# A helical minibinder on the face of a hemerythrin domain

The surface covered by this binder is formed mainly by two neighboring helices of a hemerythrin domain-containing protein from Phyllobacteriaceae. One is rich in acidic side chains, the other displays several nonpolar ones, and a short loop lies at one end of the site. The binder, an 82-residue miniprotein, meets this surface with its first and third helices.

Target sequence: MRRAHEVKRDLCSALEQIADALPDGVDRMRCLRLANVLAPALRDIHVCEEMKVFPAYVVASGEERDSQTLRRLRAEHVEDQCFADEVTEVLMAIGHGDHIRNAEATGFMLRGLFETMRRHMAFESEHLLPRIEAWHG

Starting binder sequence: MKKSSRELLEKLADKAIKTYADVAKEEGVSSSDISKLRKFGDDIVDKIIDDNDDDDDFDDDDIKEHILFLRRALREFLDKLL

Modelled complex:
Amino acid sequence: MRRAHEVKRDLCSALEQIADALPDGVDRMRCLRLANVLAPALRDIHVCEEMKVFPAYVVASGEERDSQTLRRLRAEHVEDQCFADEVTEVLMAIGHGDHIRNAEATGFMLRGLFETMRRHMAFESEHLLPRIEAWHG
Amino acid sequence: MKKSSRELLEKLADKAIKTYADVAKEEGVSSSDISKLRKFGDDIVDKIIDDNDDDDDFDDDDIKEHILFLRRALREFLDKLL
């Protein structure tokens, strides 16, 4: 999980740099590079969390496999995947030189994604990891 | 559609609609136009549910597809308001 959080933090930083640079300072090659990796990376991380981290949390916490906590996190995974697919489309358009119609709205959308990703990581770090580590530790 | 799938779809749709309503508010869009955006989104969600009510195989991949459609439609609607 900590390596996955490093990857997610790097993705968030890249999104934030693009949002901060809109509209005229944007690095179009950076947009294309991020667009190619964002959704696949999130999908791989979410699969790993659901296959390995969530079961470890169930064992460590004694909660049910279908607890409110884990349902929330799975729902957030689905939401972020949808959001990342939309952001990928926007980044591709910017990277290919398309006109940025609403730079402020685009920036708000990018910030929505990385802020949601950061909150998700913070919840995992505060509530899942300590329980798992205490059980194994 | 299973109850758990409907609940997830509705939760994600509500969050998507709220996101674009919040963007519209931040950009100075009128309360009247924000209400139209919310109704537009609600109507899409109602149609998704109606069209798939009898599909017990409606899964998370189907949910992602329809939520992505909803988000695209909301963004296009917002773009017309700005």

All structures here are computer models, and all binding outcomes are predictions drawn from them, not measurements.

At the outset, the binder's helix 1 runs from target Ala75 and Val78 to target Ala105 and Phe108. Helix 3 crosses target Cys82 and offers arginines to target Glu86 and Glu89. Each mutant is built from the incumbent, the best design so far, and compared with it. Changes such as E27Y always refer to the binder.

## The end of helix 1, opposite target Glu104

The first mutant, E27Y, is predicted to bind about as well as the starting design, which remains the incumbent. The binder's Glu27 sits close to target Glu104, pairing like charges. Tyrosine removes that pairing and rests against target Glu104 and Phe108, but a hydrogen bond from binder Asp79 to target Asn102 disappears. Gain and loss may cancel.

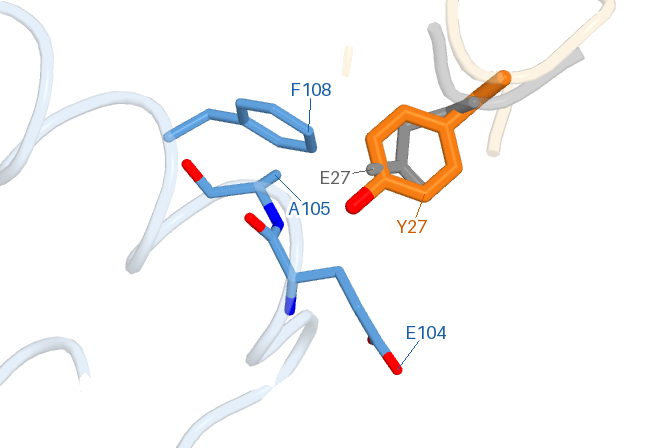
E27Y beside target Glu104, Ala105 and Phe108, with the old side chain in gray, the new one in orange and target residues in blue. Only one of the repeated predictions is pictured each time, with dashes for its possible hydrogen bonds; some don't hold up in repeat predictions, and the text doesn't count them.

E27A combined with R72G is predicted to weaken binding, and the pair is dropped. The mutant has no reliable modeled placement. Alanine removes the charge near target Glu104 but offers little surface, while glycine gives up binder Arg72's salt bridge to target Glu89 and may loosen helix 3. Their effects cannot be separated.

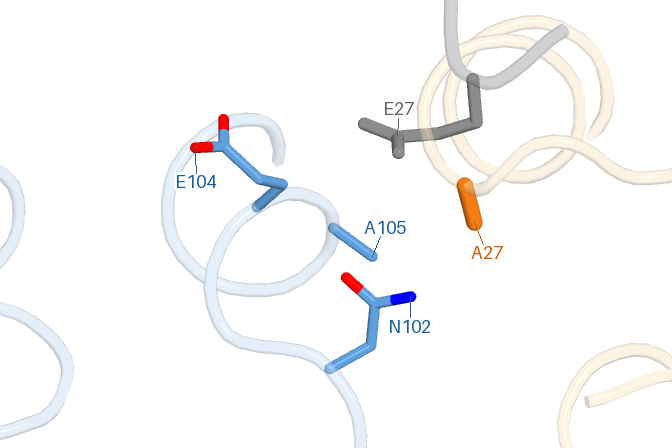
E27A with target Asn102, Glu104 and Ala105.

With E27F, the binder is predicted to bind more tightly, and this mutant becomes the incumbent. The phenyl ring replaces the acid and lies across target Glu104, Ala105 and Phe108. Tyrosine also removes the charge without a net gain, so the benefit probably involves the fit of a wholly nonpolar ring, which adds contact with Ala105 and has no hydroxyl to accommodate.

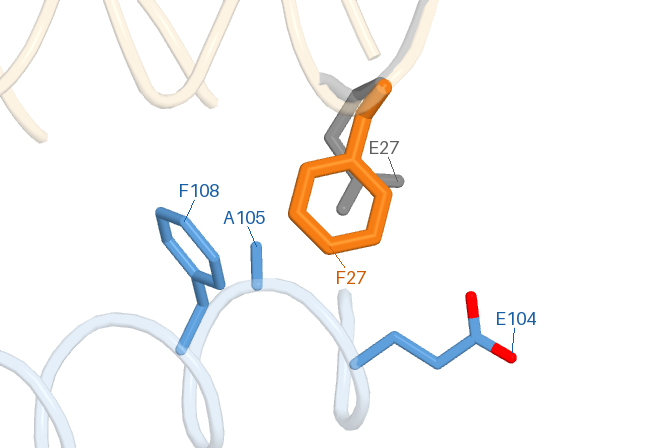
E27F with target Glu104, Ala105 and Phe108.

## The middle of helix 1, opposite target Glu79 and Phe83

K15W is expected to help and is carried forward. The binder's Lys15 leans on target Glu79 and forms a salt bridge with it. Tryptophan gives up the bridge but spreads over target Ala75, Glu76 and Glu79. Glutamates have nonpolar stems, and covering these along with the alanine may be worth more than an ion pair that competes with water.

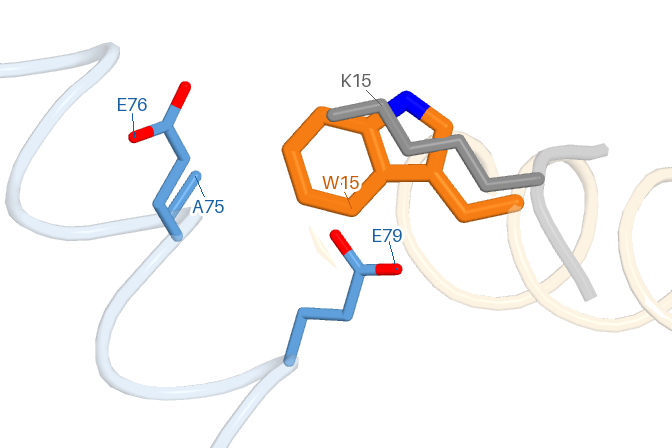
K15W with target Ala75, Glu76 and Glu79.

T19F is predicted to strengthen binding greatly, and it joins the incumbent. The binder's short Thr19 only grazes target Phe83. Phenylalanine reaches Phe83, Met109 and Gly112, spanning the two target helices. Because glycine has no side chain, it plausibly leaves a hollow where the ring can settle between hydrophobic neighbors.

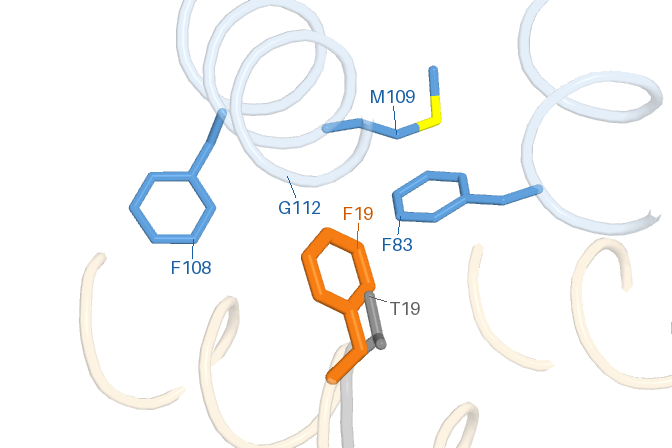
T19F with target Phe83, Phe108, Met109 and Gly112.

## Helix 3 and the acidic ridge

The R71E mutant is predicted to bind far more weakly and is set aside. In the incumbent, binder Arg71 lies along target Phe83 and forms a salt bridge with target Glu86. The mutant yields no dependable complex, so its contacts are unknown, but reversing the charge would put one carboxylate beside another.

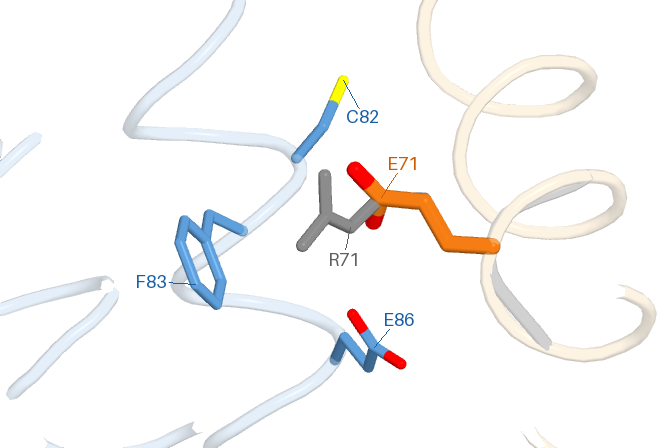
R71E, laid onto the earlier design's pose, with target Cys82, Phe83 and Glu86.

Together, R71V and R75N are expected to hurt severely, and neither is kept. The model cannot settle on a bound arrangement. Valine cannot replace the salt bridge from binder Arg71, and asparagine shortens binder Arg75, which in this incumbent only brushes target Glu86, Val90 and Met109. Losing positive charge over an acidic surface is a likely cost, though each change's share is unknown.

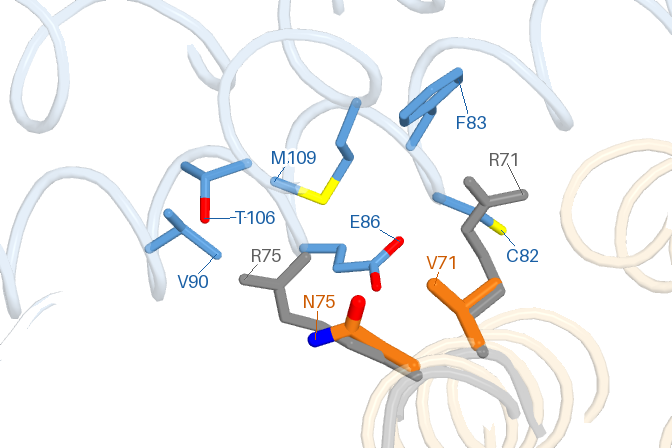
R71V and R75N, laid onto the earlier design's pose, with target Cys82, Phe83, Glu86, Val90, Thr106 and Met109.

D61E is predicted to be harmless but brings no gain, so the incumbent stands. Neither aspartate nor glutamate at this position in binder helix 3 keeps any steady contact with the target. Lengthening the side chain without altering its charge leaves little for the target to sense.

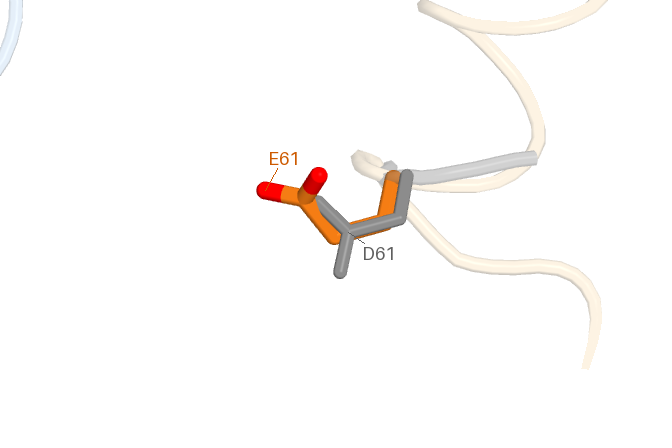
D61E, with no target residue near enough to be drawn.

## Helix 1 along both target helices

For F19L the prediction is much worse binding, and the binder keeps Phe19. The contacts with target Phe83, Met109 and Gly112 give way to a complex too uncertain to interpret. Leucine is hydrophobic too, but shorter and branched, which suggests that this site depends on shape and reach as well as nonpolar character.

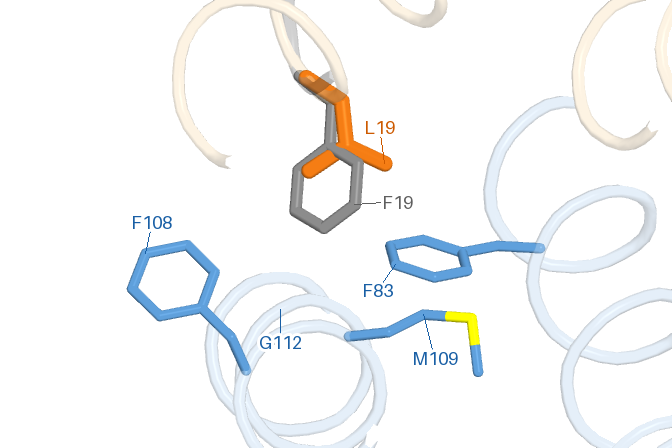
F19L, laid onto the earlier design's pose, with target Phe83, Phe108, Met109 and Gly112.

K11W is predicted to be very harmful and is not adopted. The binder's Lys11 scarcely reaches target Ala75, whereas tryptophan lies against both Ala75 and Glu79. However, binder Trp15, one helical turn away, loses its hold on target Ala75 and Glu76. The two large rings appear to compete for the same patch.

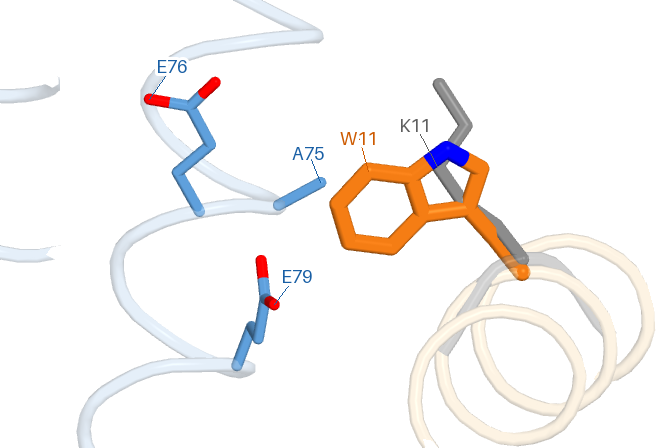
K11W with target Ala75, Glu76 and Glu79.

## The rim near target Arg101 and Phe108

The double mutant carrying E26K and D79L is predicted to bind better and takes over as incumbent. In binder helix 1, Lys26 touches target Phe108 just as Glu26 does. In helix 3, Leu79 trades the aspartate's hydrogen bond to target Asn102 for contact with target Arg101, and the binder's Glu76 gains a salt bridge to that arginine. Both changes also make the binder less negative, which may suit this acidic face. Neither is tested alone, so the credit belongs to the pair.

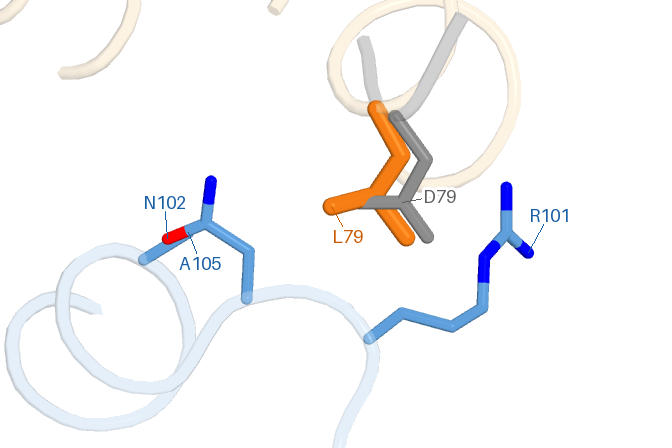
D79L with target Arg101, Asn102 and Ala105.

## The center of the site, around target Cys82 and Met109

F19K is predicted to weaken binding sharply and is discarded. The lysine still touches target Phe83, and it adds a salt bridge to target Glu79 and a hydrogen bond to target Thr116. A like-charge approach between binder Lys64 and target Arg43 also vanishes. Yet the phenylalanine's contacts with target Met109 and Gly112 are gone, and the polar gains evidently do not repay the loss of nonpolar cover.

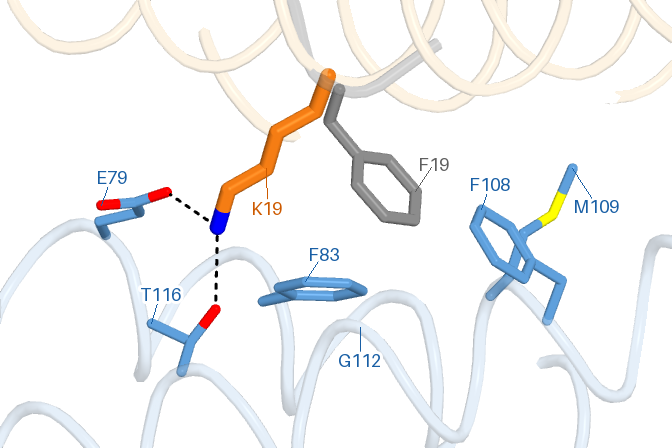
F19K with target Glu79, Phe83, Phe108, Met109, Gly112 and Thr116.

Predicted binding is essentially unchanged by I67V, and the incumbent retains isoleucine. Both residues at this position in binder helix 3 rest on target Cys82. Valine preserves the branched, nonpolar character, so isoleucine's extra carbon seems to matter little.

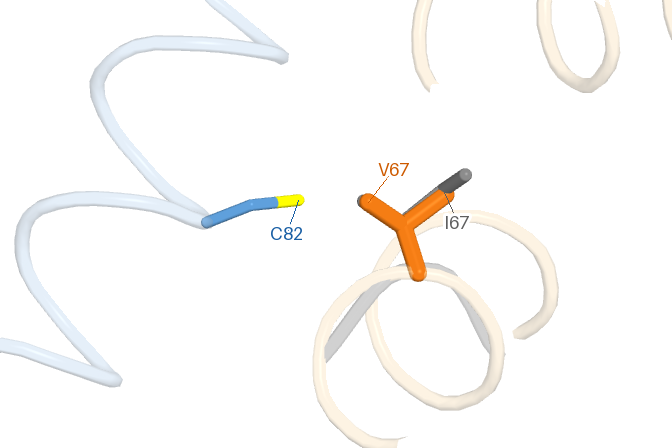
I67V with target Cys82.

R75M is likewise expected neither to help nor to hurt, and it is not carried forward. In the present incumbent, binder Arg75 touches target Glu86 and Met109 and forms a salt bridge with Glu86. Methionine loses the bridge and lies against target Ala105 and Met109. Meanwhile, binder Leu79 gains contact with target Asn102, and binder Lys64 no longer sits close to target Arg43. These adjustments may offset the lost ion pair.

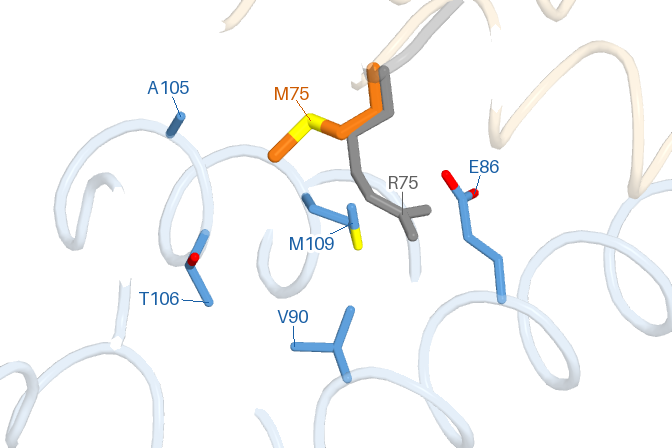
R75M with target Glu86, Val90, Ala105, Thr106 and Met109.

## Helix 1 beside target Ala75 and Val78

The L12F mutant is predicted to bind much more weakly, so leucine stays. The binder's Leu12 fits against target Val78 and Glu79. Phenylalanine keeps those partners and adds Ala75, and farther off, binder Arg75 picks up target Val90. But binder Leu8 loses target Ala75, and binder Trp15 loses both Ala75 and Glu76. As with K11W, added bulk seems to displace neighbors that already fit.

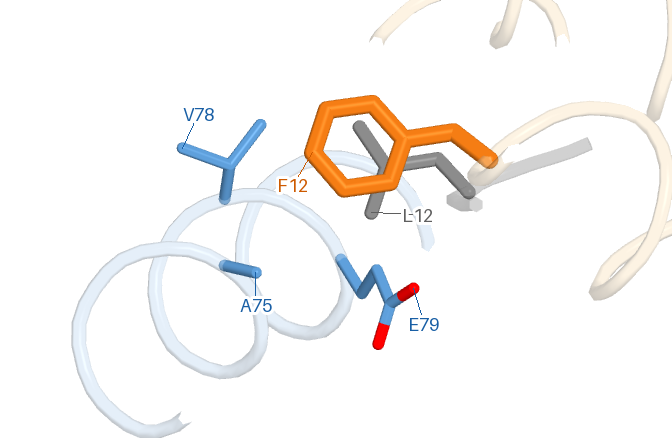
L12F with target Ala75, Val78 and Glu79.

## From target Glu86 to the neighboring helix and loop

R75E with L79K is predicted to be strongly harmful, and the incumbent is retained. No credible placement emerges for this mutant. On the incumbent's geometry, the new glutamate would face target Glu86, and the new lysine would replace a leucine lying against target Arg101. Either like-charge pairing could be responsible.

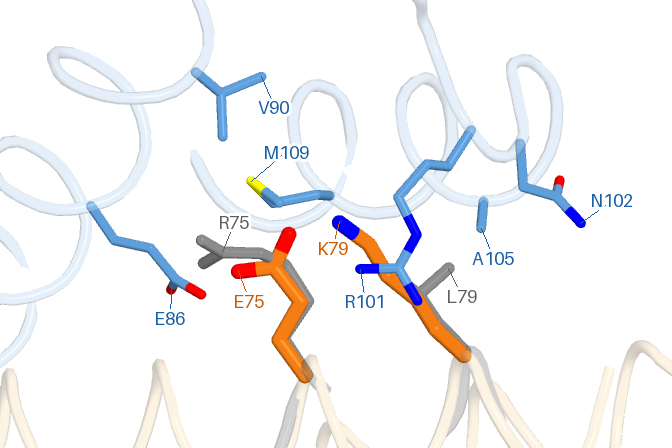
R75E and L79K, laid onto the earlier design's pose, with target Glu86, Val90, Arg101, Asn102, Ala105 and Met109.

R71I is expected to hurt binding badly and is rejected. Binder Arg71 now lies along target Cys82 and Phe83 while pairing with Glu86, and with isoleucine the complex becomes too uncertain to read. Isoleucine introduces no repelling charge, so repulsion alone cannot account for the results at this position. Arginine's combination of a long stem and a positive tip is probably what the site needs.

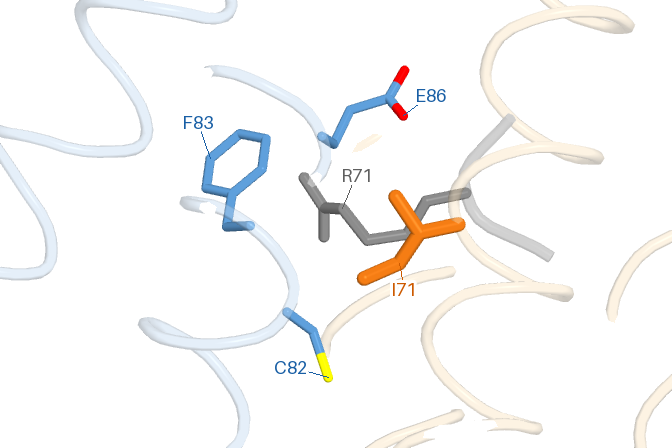
R71I with target Cys82, Phe83 and Glu86.

With F19M the binder is predicted to bind worse, though the drop is smaller than with leucine or lysine, and Phe19 remains. Methionine keeps contact with target Phe83 but not with Met109 or Gly112. A flexible, nonpolar chain seems to be only a partial substitute for a broad, rigid ring.

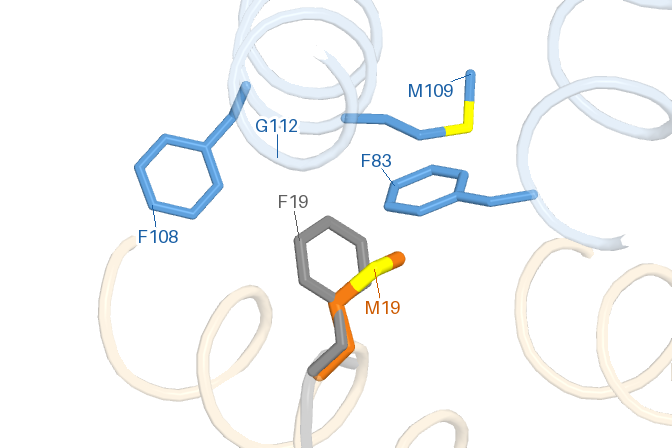
F19M with target Phe83, Phe108, Met109 and Gly112.

Pairing K64L with L68K is predicted to weaken binding greatly, and both are left out. Binder Lys64, despite its nearness to target Arg43, lies against target Val78 and Cys82 and forms a hydrogen bond to Gln81. Leucine keeps only Cys82. At binder position 68, leucine covers target Asp85 and Glu86, while lysine touches Cys82 and Asp85 and forms a salt bridge with the latter. The new ion pair apparently fails to make up for the lost contacts, but neither change can be blamed individually.

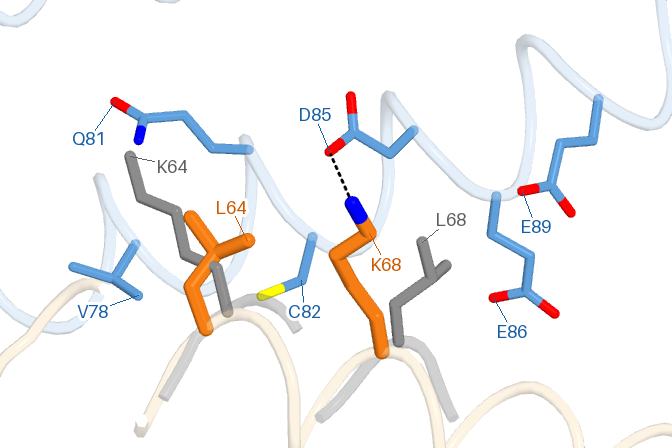
K64L and L68K with target Val78, Gln81, Cys82, Asp85, Glu86 and Glu89.

## The interface as a whole

The best design overall carries K15W, T19F, E26K, E27F and D79L. It is predicted to bind far more tightly than the starting design, and its interface is modeled with confidence.

Final binder sequence: MKKSSRELLEKLADWAIKFYADVAKKFGVSSSDISKLRKFGDDIVDKIIDDNDDDDDFDDDDIKEHILFLRRALREFLLKLL

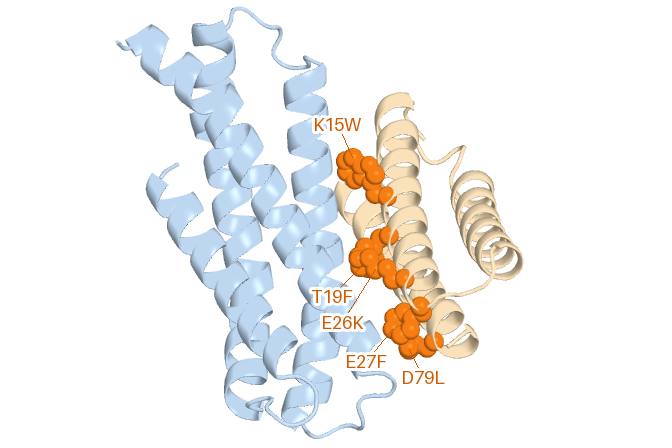
The whole final complex, with the target in pale blue, the binder in pale orange and side chains that differ from the start as orange spheres.

On helix 1, the predictions favor aromatic rings at particular binder positions. Foremost is Phe19, which covers target Phe83, Met109 and Gly112 and is matched by none of the alternatives tried. Trp15 suits the patch around target Ala75 and Glu79, and Phe27 suits the rim at target Glu104, Ala105 and Phe108. More bulk at binder positions 11 and 12 is disfavored, probably because it crowds Trp15.

On helix 3, the predictions favor Arg71, with its stem along target Cys82 and Phe83 and its charge at Glu86. Binder position 75 accepts arginine or methionine, position 67 accepts isoleucine or valine, and position 61 is indifferent between the two acids. Evidence from paired changes supports keeping Lys64, Leu68 and Arg72, and using Leu79 together with helix 1's Lys26. The modeled outcomes argue against placing acids opposite target Glu86, and against giving up well-fitted nonpolar contact for the sake of a new salt bridge.